Student: A loop tyrosine on the target, the probable endolytic peptidoglycan transglycosylase RlpA, nestles against this nanobody's framework and CDR2.

Target: MKKFLYLFVTIIVFTSCGKYVTKTGKASYYSDNLRGNKTANGERYQPSEYTAAHKKLPFNTTVKVTNLNNNKTVTVRINDRGPYVSGRIIDLSKAAAKELGMLNSGVVNVKIKYKRKNQ

Starting nanobody: QVQLVESGGGVVQAGGSLRLSCAASGSGFTILAMAWYRQAPGNVRRLVAAIDVSDGTTNYEDSVRGRFTISRDNAENTVSLQMNSLKPEDTAIYYCNVLALDLRDGGVFKSWGQGTQVTVSS

Co-folded model of the target and the binder:
């Protein structure tokens, strides 16, 4: 009798309300040259905003970016496309890159984490 | 800054072919990637094809894969788009684009051509 009760309590239910995805690659950041230029979603680039470019993520997806060299993090919103450069996975606004401590390096290894949207 | 000059657009019958070309010039930068985007009326610019300058890796929009070919001449900083088996839904303004490293501030920037019209008639 008691043995069956222990088995019942160990049932783990996984619900797929949302799944996080983690990817690694290289990041760079936008030159001040881009201030006021339209991004792929039609917004104007503001260096002070926390935005980024990604090849395929839906616009307005929020992404947590970790600089793997110093473990600093920032959260950005996707409003642009690219970079179409091998090994690069995200281009950051100036403010996001500054918060990540990457302005002196230019290009850093990052981890990005985001919630997968239902297809 | 980067100057981009596109050519090769025009009007073509469905099933036909066109070749777009774009030449980049200027100083103060290193080109990292070259690409073609297109914009149909009422839509945002969307990637058509891109090529990495250093290793030649290509990226294509699904609807053009197998029909369009991006290629590049490193010596001339010229990117081309061979468009075969054209369909009416390929009608758009096609824009040349470069992603470049700004040698003064260490960031990246994009630069765009003026665009060239491609019209595919039924």
């Amino acid at each position: 009798m008691k043995k069956f009760l222990y088995l019942f309590v160990t049932i783990i239910v996984f619900t797929s309300c949302g799944k996080y995805v983690t990817k690694t690659g290289k990041a760079s950041y936008y030159s001040d040259n881009l201030r006021g230029n339209k991004t792929a979603n039609g917004e104007r680039y503001q260096p002070s905003e926390y935005t980024a470019a990604h090849k395929k993520l839906p616009f307005n997806t929020t992404v947590k970016v970790t600089n793997l060299n110093n473990n600093k993090t920032v959260t950005v919103r996707i409003n642009d496309r690219g970079p179409y450069v091998s090994g690069r996975i995200i281009d950051l606004s100036k403010a996001a890159a500054k918060e990540l401590g990457m302005l002196n390096s230019g290009v850093v290894n990052v981890k990005i984490k985001y919630k997968r949207k239902n297809q | 800054q980067v100057q981009l000059v596109e050519s090769g657009g025009g009007v073509v019958q469905a099933g036909g072919s066109l070749r777009l070309s774009c030449a980049a010039s200027g100083s103060g930068f290193t080109i990292l990637a070259m690409a073609w985007y297109r914009q149909a009326p009422g839509n945002v610019r969307r990637l058509v094809a891109a090529i990495d300058v250093s290793d030649g890796t290509t990226n294509y929009e699904d609807s053009v894969r197998g029909r369009f070919t991006i290629s590049r001449d490193n010596a001339e900083n010229t990117v081309s788009l061979q468009m075969n088996s054209l369909k009416p839904e390929d009608t758009a303004i096609y824009y040349c684009n470069v992603l470049a490293l700004d040698l003064r501030d260490g960031g990246v920037f994009k630069s765009w051509g003026q665009g060239t019209q491609v019209t595919v008639s039924s």

What holds them together?

Tutor: That tyrosine, target Y84, meets binder L47, A50 and N59. CDR2 hydrogen-bonds to target S86, and binder V108 pairs backbones with target Y29 and S31. All structures and outcomes here are computed, without experimental confirmation. Numbering is sequential along each chain, and every replacement is made in the template, the best nanobody so far.

Student: Binder D102 hydrogen-bonds to target S31, and G107 grazes target Y29 through S31. Is D102->Q + G107->F enhancing, neutral or detrimental?

Tutor: Strongly detrimental to predicted affinity. No reliable pose emerges; phenylalanine may crowd the neighboring backbone pairing.

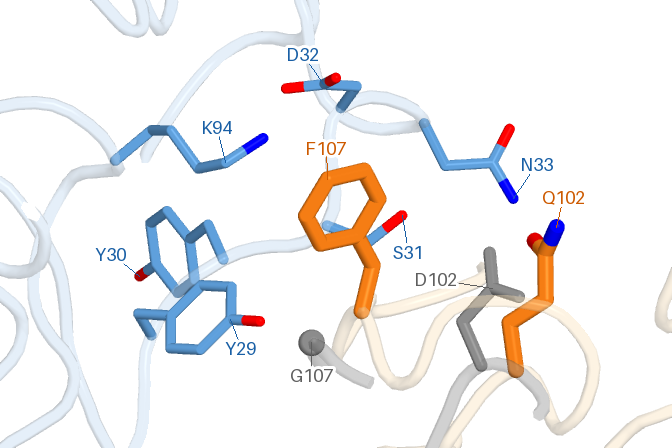
D102->Q + G107->F overlaid near target Y29 through N33, with old side chains gray, new ones orange and target residues blue. The close-ups each come from a single predicted structure, whose polar contacts are dashed; a bond that most other predictions lack is treated as absent in the text.

Student: Binder D105 hydrogen-bonds to target Y29, S31 and D32. How is binding affected by D105->L + G107->Y?

Tutor: Very negatively, in the prediction, leaving placement uncertain. Lost side-chain hydrogen bonds or added bulk could be responsible.

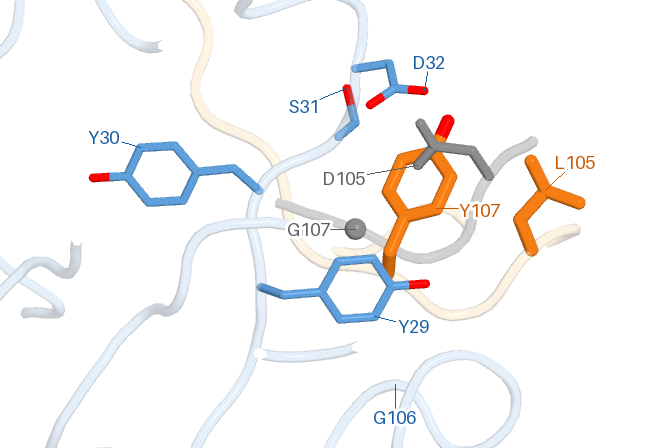
D105->L + G107->Y near target Y29 through D32.

Student: Binder F109 rests against target L34, while K110 bonds with target D80 and R81. Does G107->A + F109->L + K110->P hurt?

Tutor: Yes, modelled binding suffers badly, with no dependable pose. Proline cannot keep lysine's salt bridge and may distort CDR3.

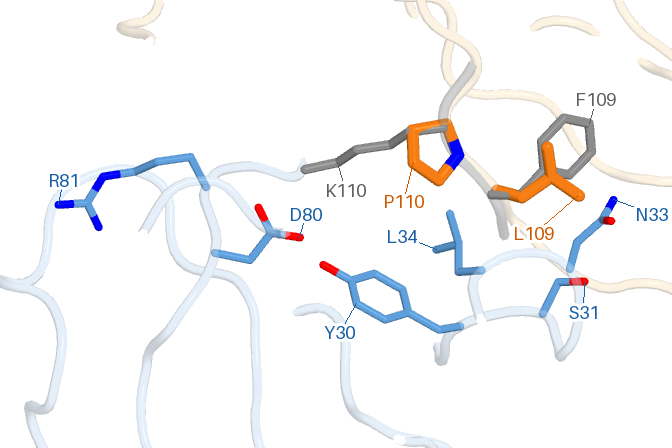
F109->L + K110->P overlaid near target L34, D80 and R81.

Student: Binder T57 hydrogen-bonds to target S86, and L99 contacts target P83. How would you classify T57->S + L99->N + K110->Y?

Tutor: Detrimental, as computed. N99 and Y110 hydrogen-bond to target R88 and D91 respectively, while S57 only brushes target S86. The new bonds apparently cannot repay the lost packing and salt bridge.

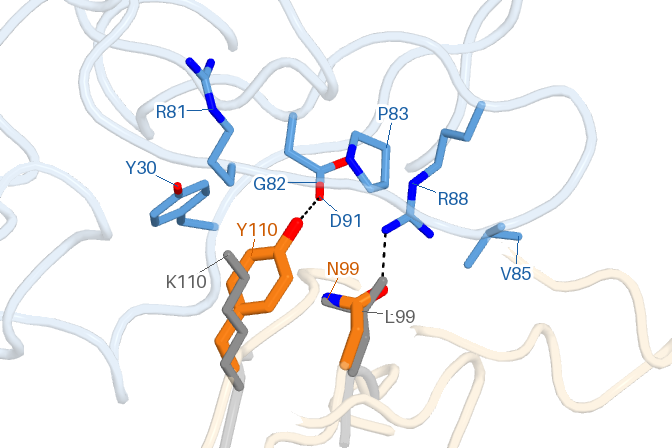
L99->N + K110->Y near target P83, R88 and D91.

Student: Binder G106 skims target Y29 and the target's own G106. What does G106->D + G107->F do to binding?

Tutor: It is predicted to fall sharply, without a settled pose. The loop may need the glycines' compactness or flexibility.

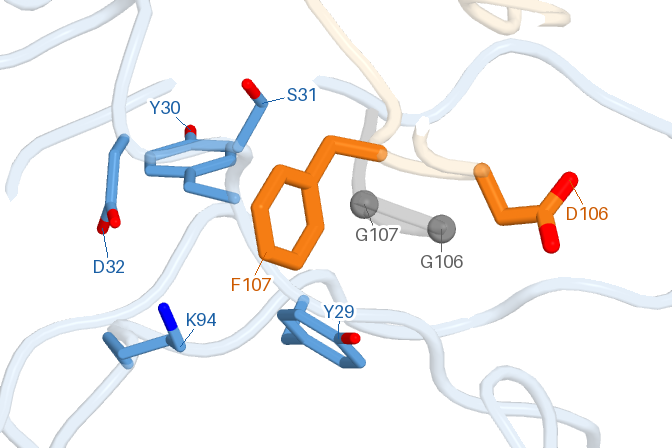
G106->D + G107->F overlaid near target Y29, S31 and K94.

Student: Binder A50 lies against target Y84. Does A50->S + G106->F weaken binding?

Tutor: Yes, greatly, by prediction. No trustworthy complex forms; serine may suit the aromatic ring less, or phenylalanine may disrupt CDR3.

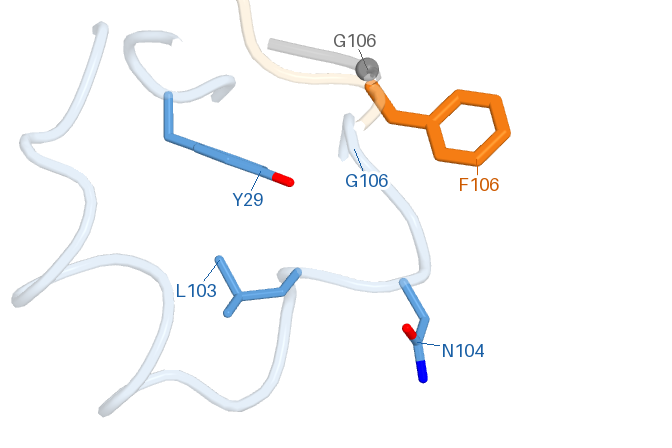
G106->F near target Y29, L103 and N104.

Student: Binder T57 bonds to target S86, and G107 borders target Y29. Where does T57->F + G107->Y fall?

Tutor: Heavily detrimental in the model, with the arrangement unresolved. Phenylalanine lacks threonine's hydroxyl, and tyrosine may not fit.

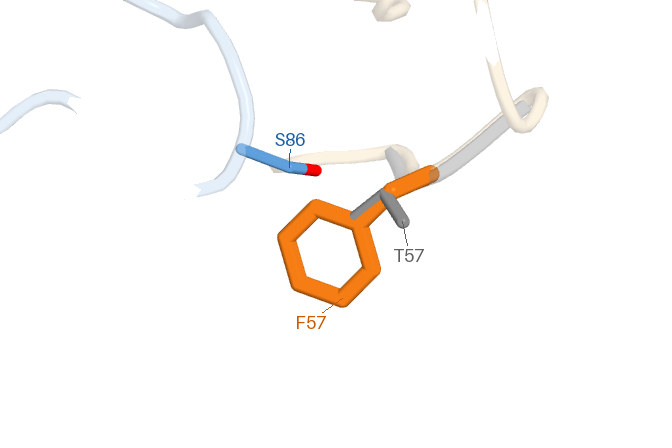
T57->F overlaid near target S86.

Student: Binder L32, in CDR1, grazes target V85 and R88; D52 hydrogen-bonds to target S86. How does binding respond to L32->V + D52->S + G107->M?

Tutor: Very negatively, as modelled, with no convincing pose. Bulk at 107 is again a suspect, though never tested alone.

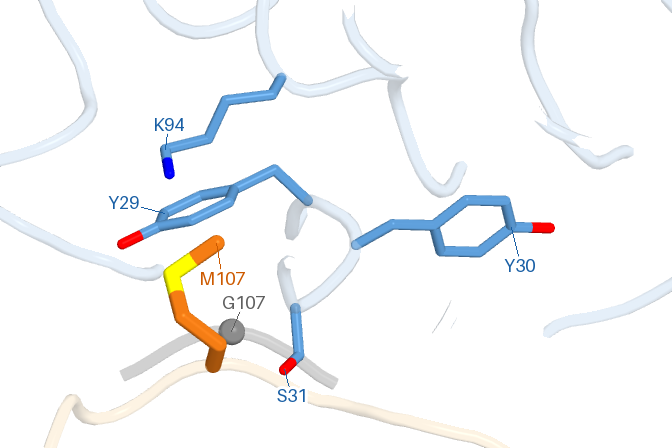
G107->M overlaid near target Y29, Y30 and S31.

Student: Does D52->W + F109->V, changing the partners of target S86 and L34, hurt?

Tutor: Yes, expected binding drops steeply, and placement is unreliable. Tryptophan may be too large beside target S86.

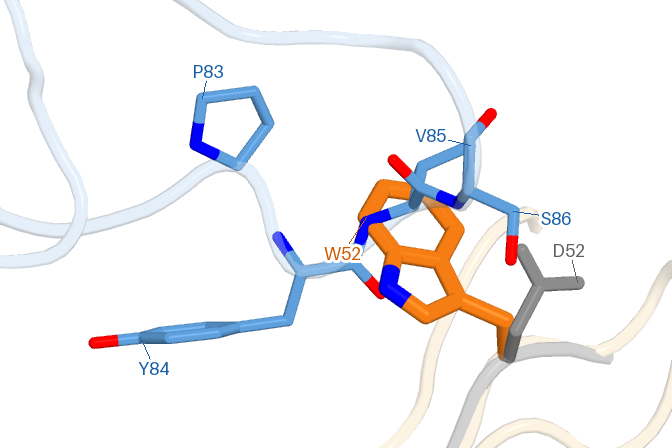
D52->W overlaid near target P83 through S86.

Student: Binder A33, in CDR1, lightly touches target Y84 and V85. Is A33->W + G106->T enhancing, neutral or detrimental?

Tutor: Severely detrimental, computationally, with no clear pose. Tryptophan could crowd that target loop, or threonine could strain CDR3.

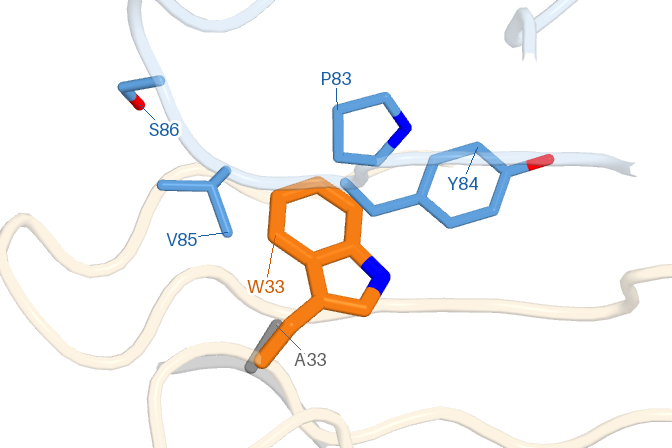
A33->W overlaid near target Y84 and V85.

Student: Binder R104 has no lasting contact, while D105 bonds to target S31 near the like-charged D32. How is binding affected by R104->P + D105->E?

Tutor: Positively, by prediction, so this mutant becomes the template. P104 makes no steady contact, and E105 merely brushes target S31 and N33. Framework Y37 now meets target R81, and V44 meets target N41 and F59. Proline may stiffen the loop, or glutamate may ease repulsion.

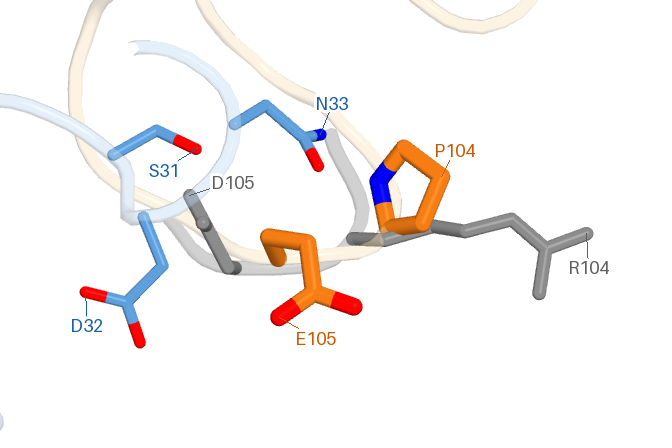
R104->P + D105->E near target S31, D32 and N33.

Student: Binder D52 holds target S86, G106 skims target Y29 and S31, and K110 engages target Y30, D80 and R81. Does D52->Y + G106->N + K110->M hurt?

Tutor: Yes, it hurts modelled binding. The pose changes: Y52 meets target K26 and V107, N106 pairs backbones with target D32, and M110 has no steady partner. These contacts seem a poor exchange.

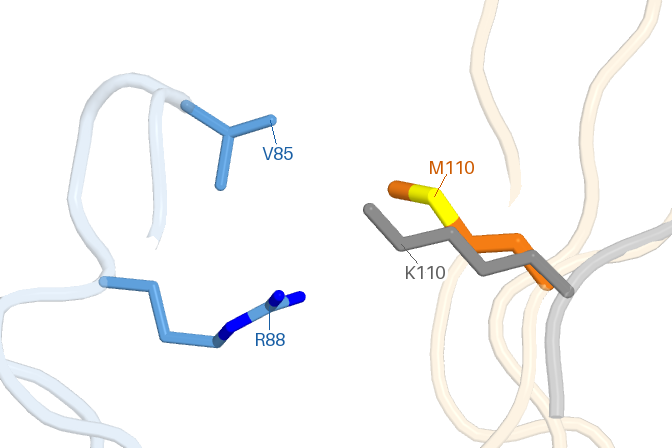
K110->M near target V85 and R88, with the template overlaid on the mutant's pose.

Student: Binder L99 touches target P83, G107 grazes target Y29 and S31, and K110 keeps its salt bridge. How would you classify L99->Y + G107->S + K110->H?

Tutor: Enhancing for predicted affinity, and all three carry forward. Y99 presses against target P83, V85 and D91 and hydrogen-bonds to target S28 and D91. S107 fits against target Y29 and S31, while H110 only brushes target L34. Binder E105 gains a salt bridge to target K94, though the recent framework contacts disappear. Tyrosine's reach plausibly helps, but its share is not isolated.

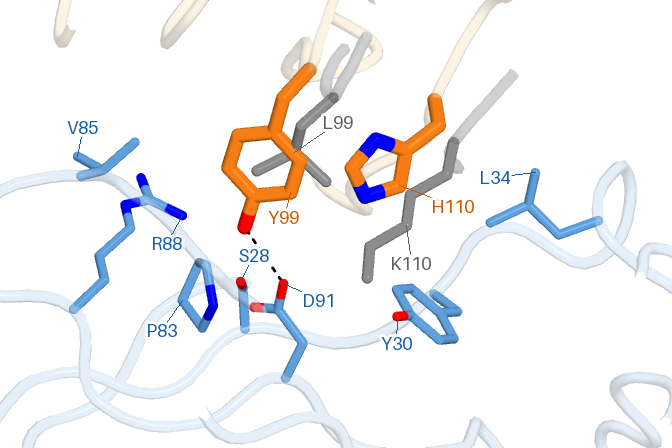
L99->Y + K110->H near target S28, L34, P83 and D91.

Student: With Y99 so placed and binder D52 against target V85 and S86, how is binding affected by D52->S + Y99->F?

Tutor: It isn't, really, in the prediction, and the template stays. S52 preserves the bonds to target S86. F99 still meets target P83 and V85 but loses its hydrogen bonds, suggesting the ring matters more than the hydroxyl.

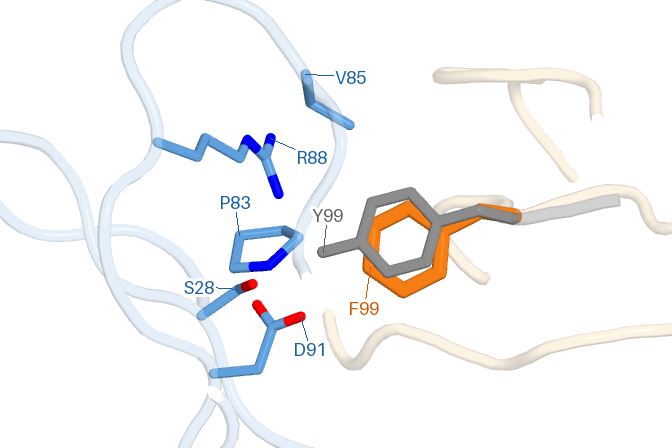
Y99->F near target S28, P83, V85 and D91.

Student: Binder A50, D52 and G106 adjoin target Y84, S86 and Y29 respectively. Does A50->M + D52->H + G106->N hurt?

Tutor: Yes, computed binding is far poorer, with no credible pose. All three side chains grow, perhaps beyond the available room.

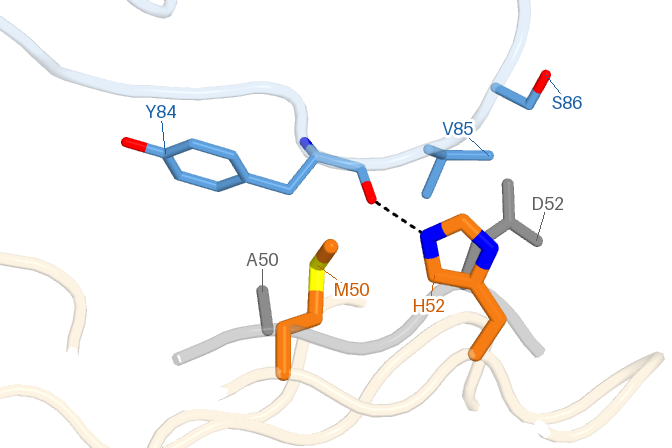
A50->M + D52->H near target Y84, V85 and S86.

Student: Binder L32 grazes target R88, S54 in CDR2 lacks a steady partner, and F109 contacts target L34. Is L32->E + S54->K + F109->E enhancing, neutral or detrimental?

Tutor: Enhancing, as modelled, giving a new template. E32 forms a salt bridge with target R88, E109 hydrogen-bonds to target S31 and N33, and K54 stays free. Binder Y99 adds a bond to target R88, and H110 settles against target L34, though D52 loses some contact. Better matching of charge and polarity probably explains the gain.

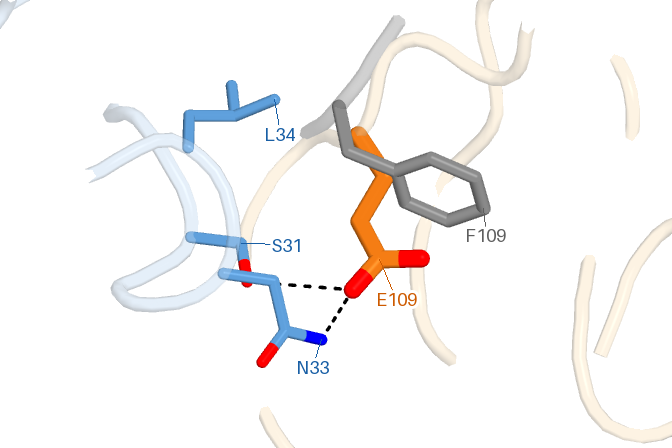
F109->E near target S31, N33 and L34.

Student: Binder D52 and D55 hydrogen-bond to target S86, and Y99 to target S28, R88 and D91. What does D52->W + D55->N + Y99->P do to binding?

Tutor: It is expected to weaken drastically, with no secure pose. Losing the ring at 99 or crowding CDR2 could explain that.

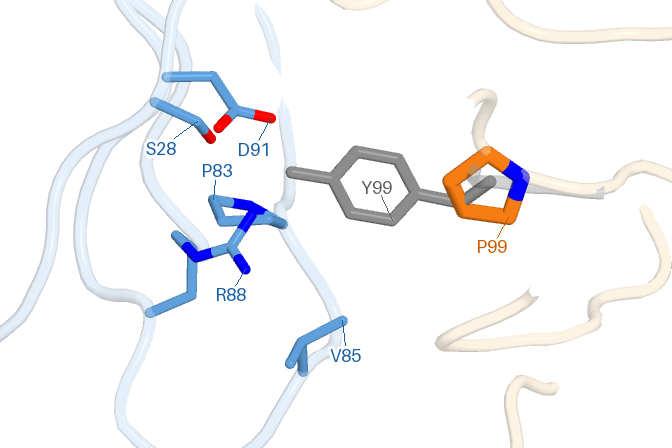
Y99->P overlaid near target S28, P83, R88 and D91.

Student: Which design is best overall?

Tutor: The one carrying L32->E + S54->K + L99->Y + R104->P + D105->E + G107->S + F109->E + K110->H. Its interface is confidently modelled, and its predicted binding is far better than the start's.

Final nanobody: QVQLVESGGGVVQAGGSLRLSCAASGSGFTIEAMAWYRQAPGNVRRLVAAIDVKDGTTNYEDSVRGRFTISRDNAENTVSLQMNSLKPEDTAIYYCNVYALDLPEGSVEHSWGQGTQVTVSS

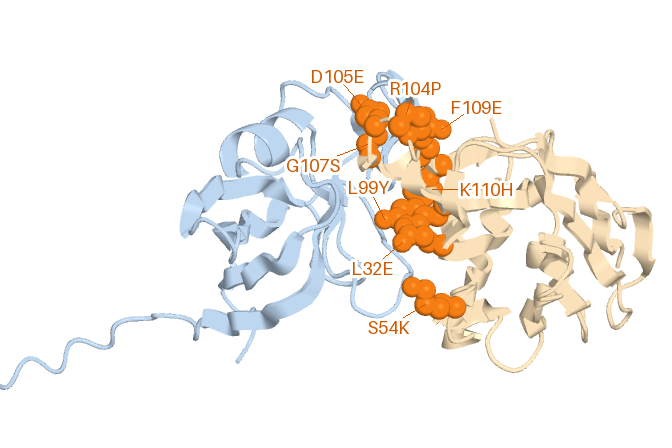
The final complex, with the target pale blue, the binder pale orange and changed side chains as orange spheres.

Student: What does this target want from a binder?

Tutor: The predictions favor keeping binder L47, A50 and N59 around target Y84, and compact polar residues at 52, 55 and 57 facing target S86. They favor an aromatic ring at 99 against target P83 and V85, with binder V108 pairing backbones with target Y29 and S31. Glutamates at 32 and 109 appear to suit target R88 and the target's S31 and N33, respectively.

They argue against bulk at binder 52 or 107, where serine is tolerated, and against replacing binder G106. Because replacements always come in groups, each preference remains an inference.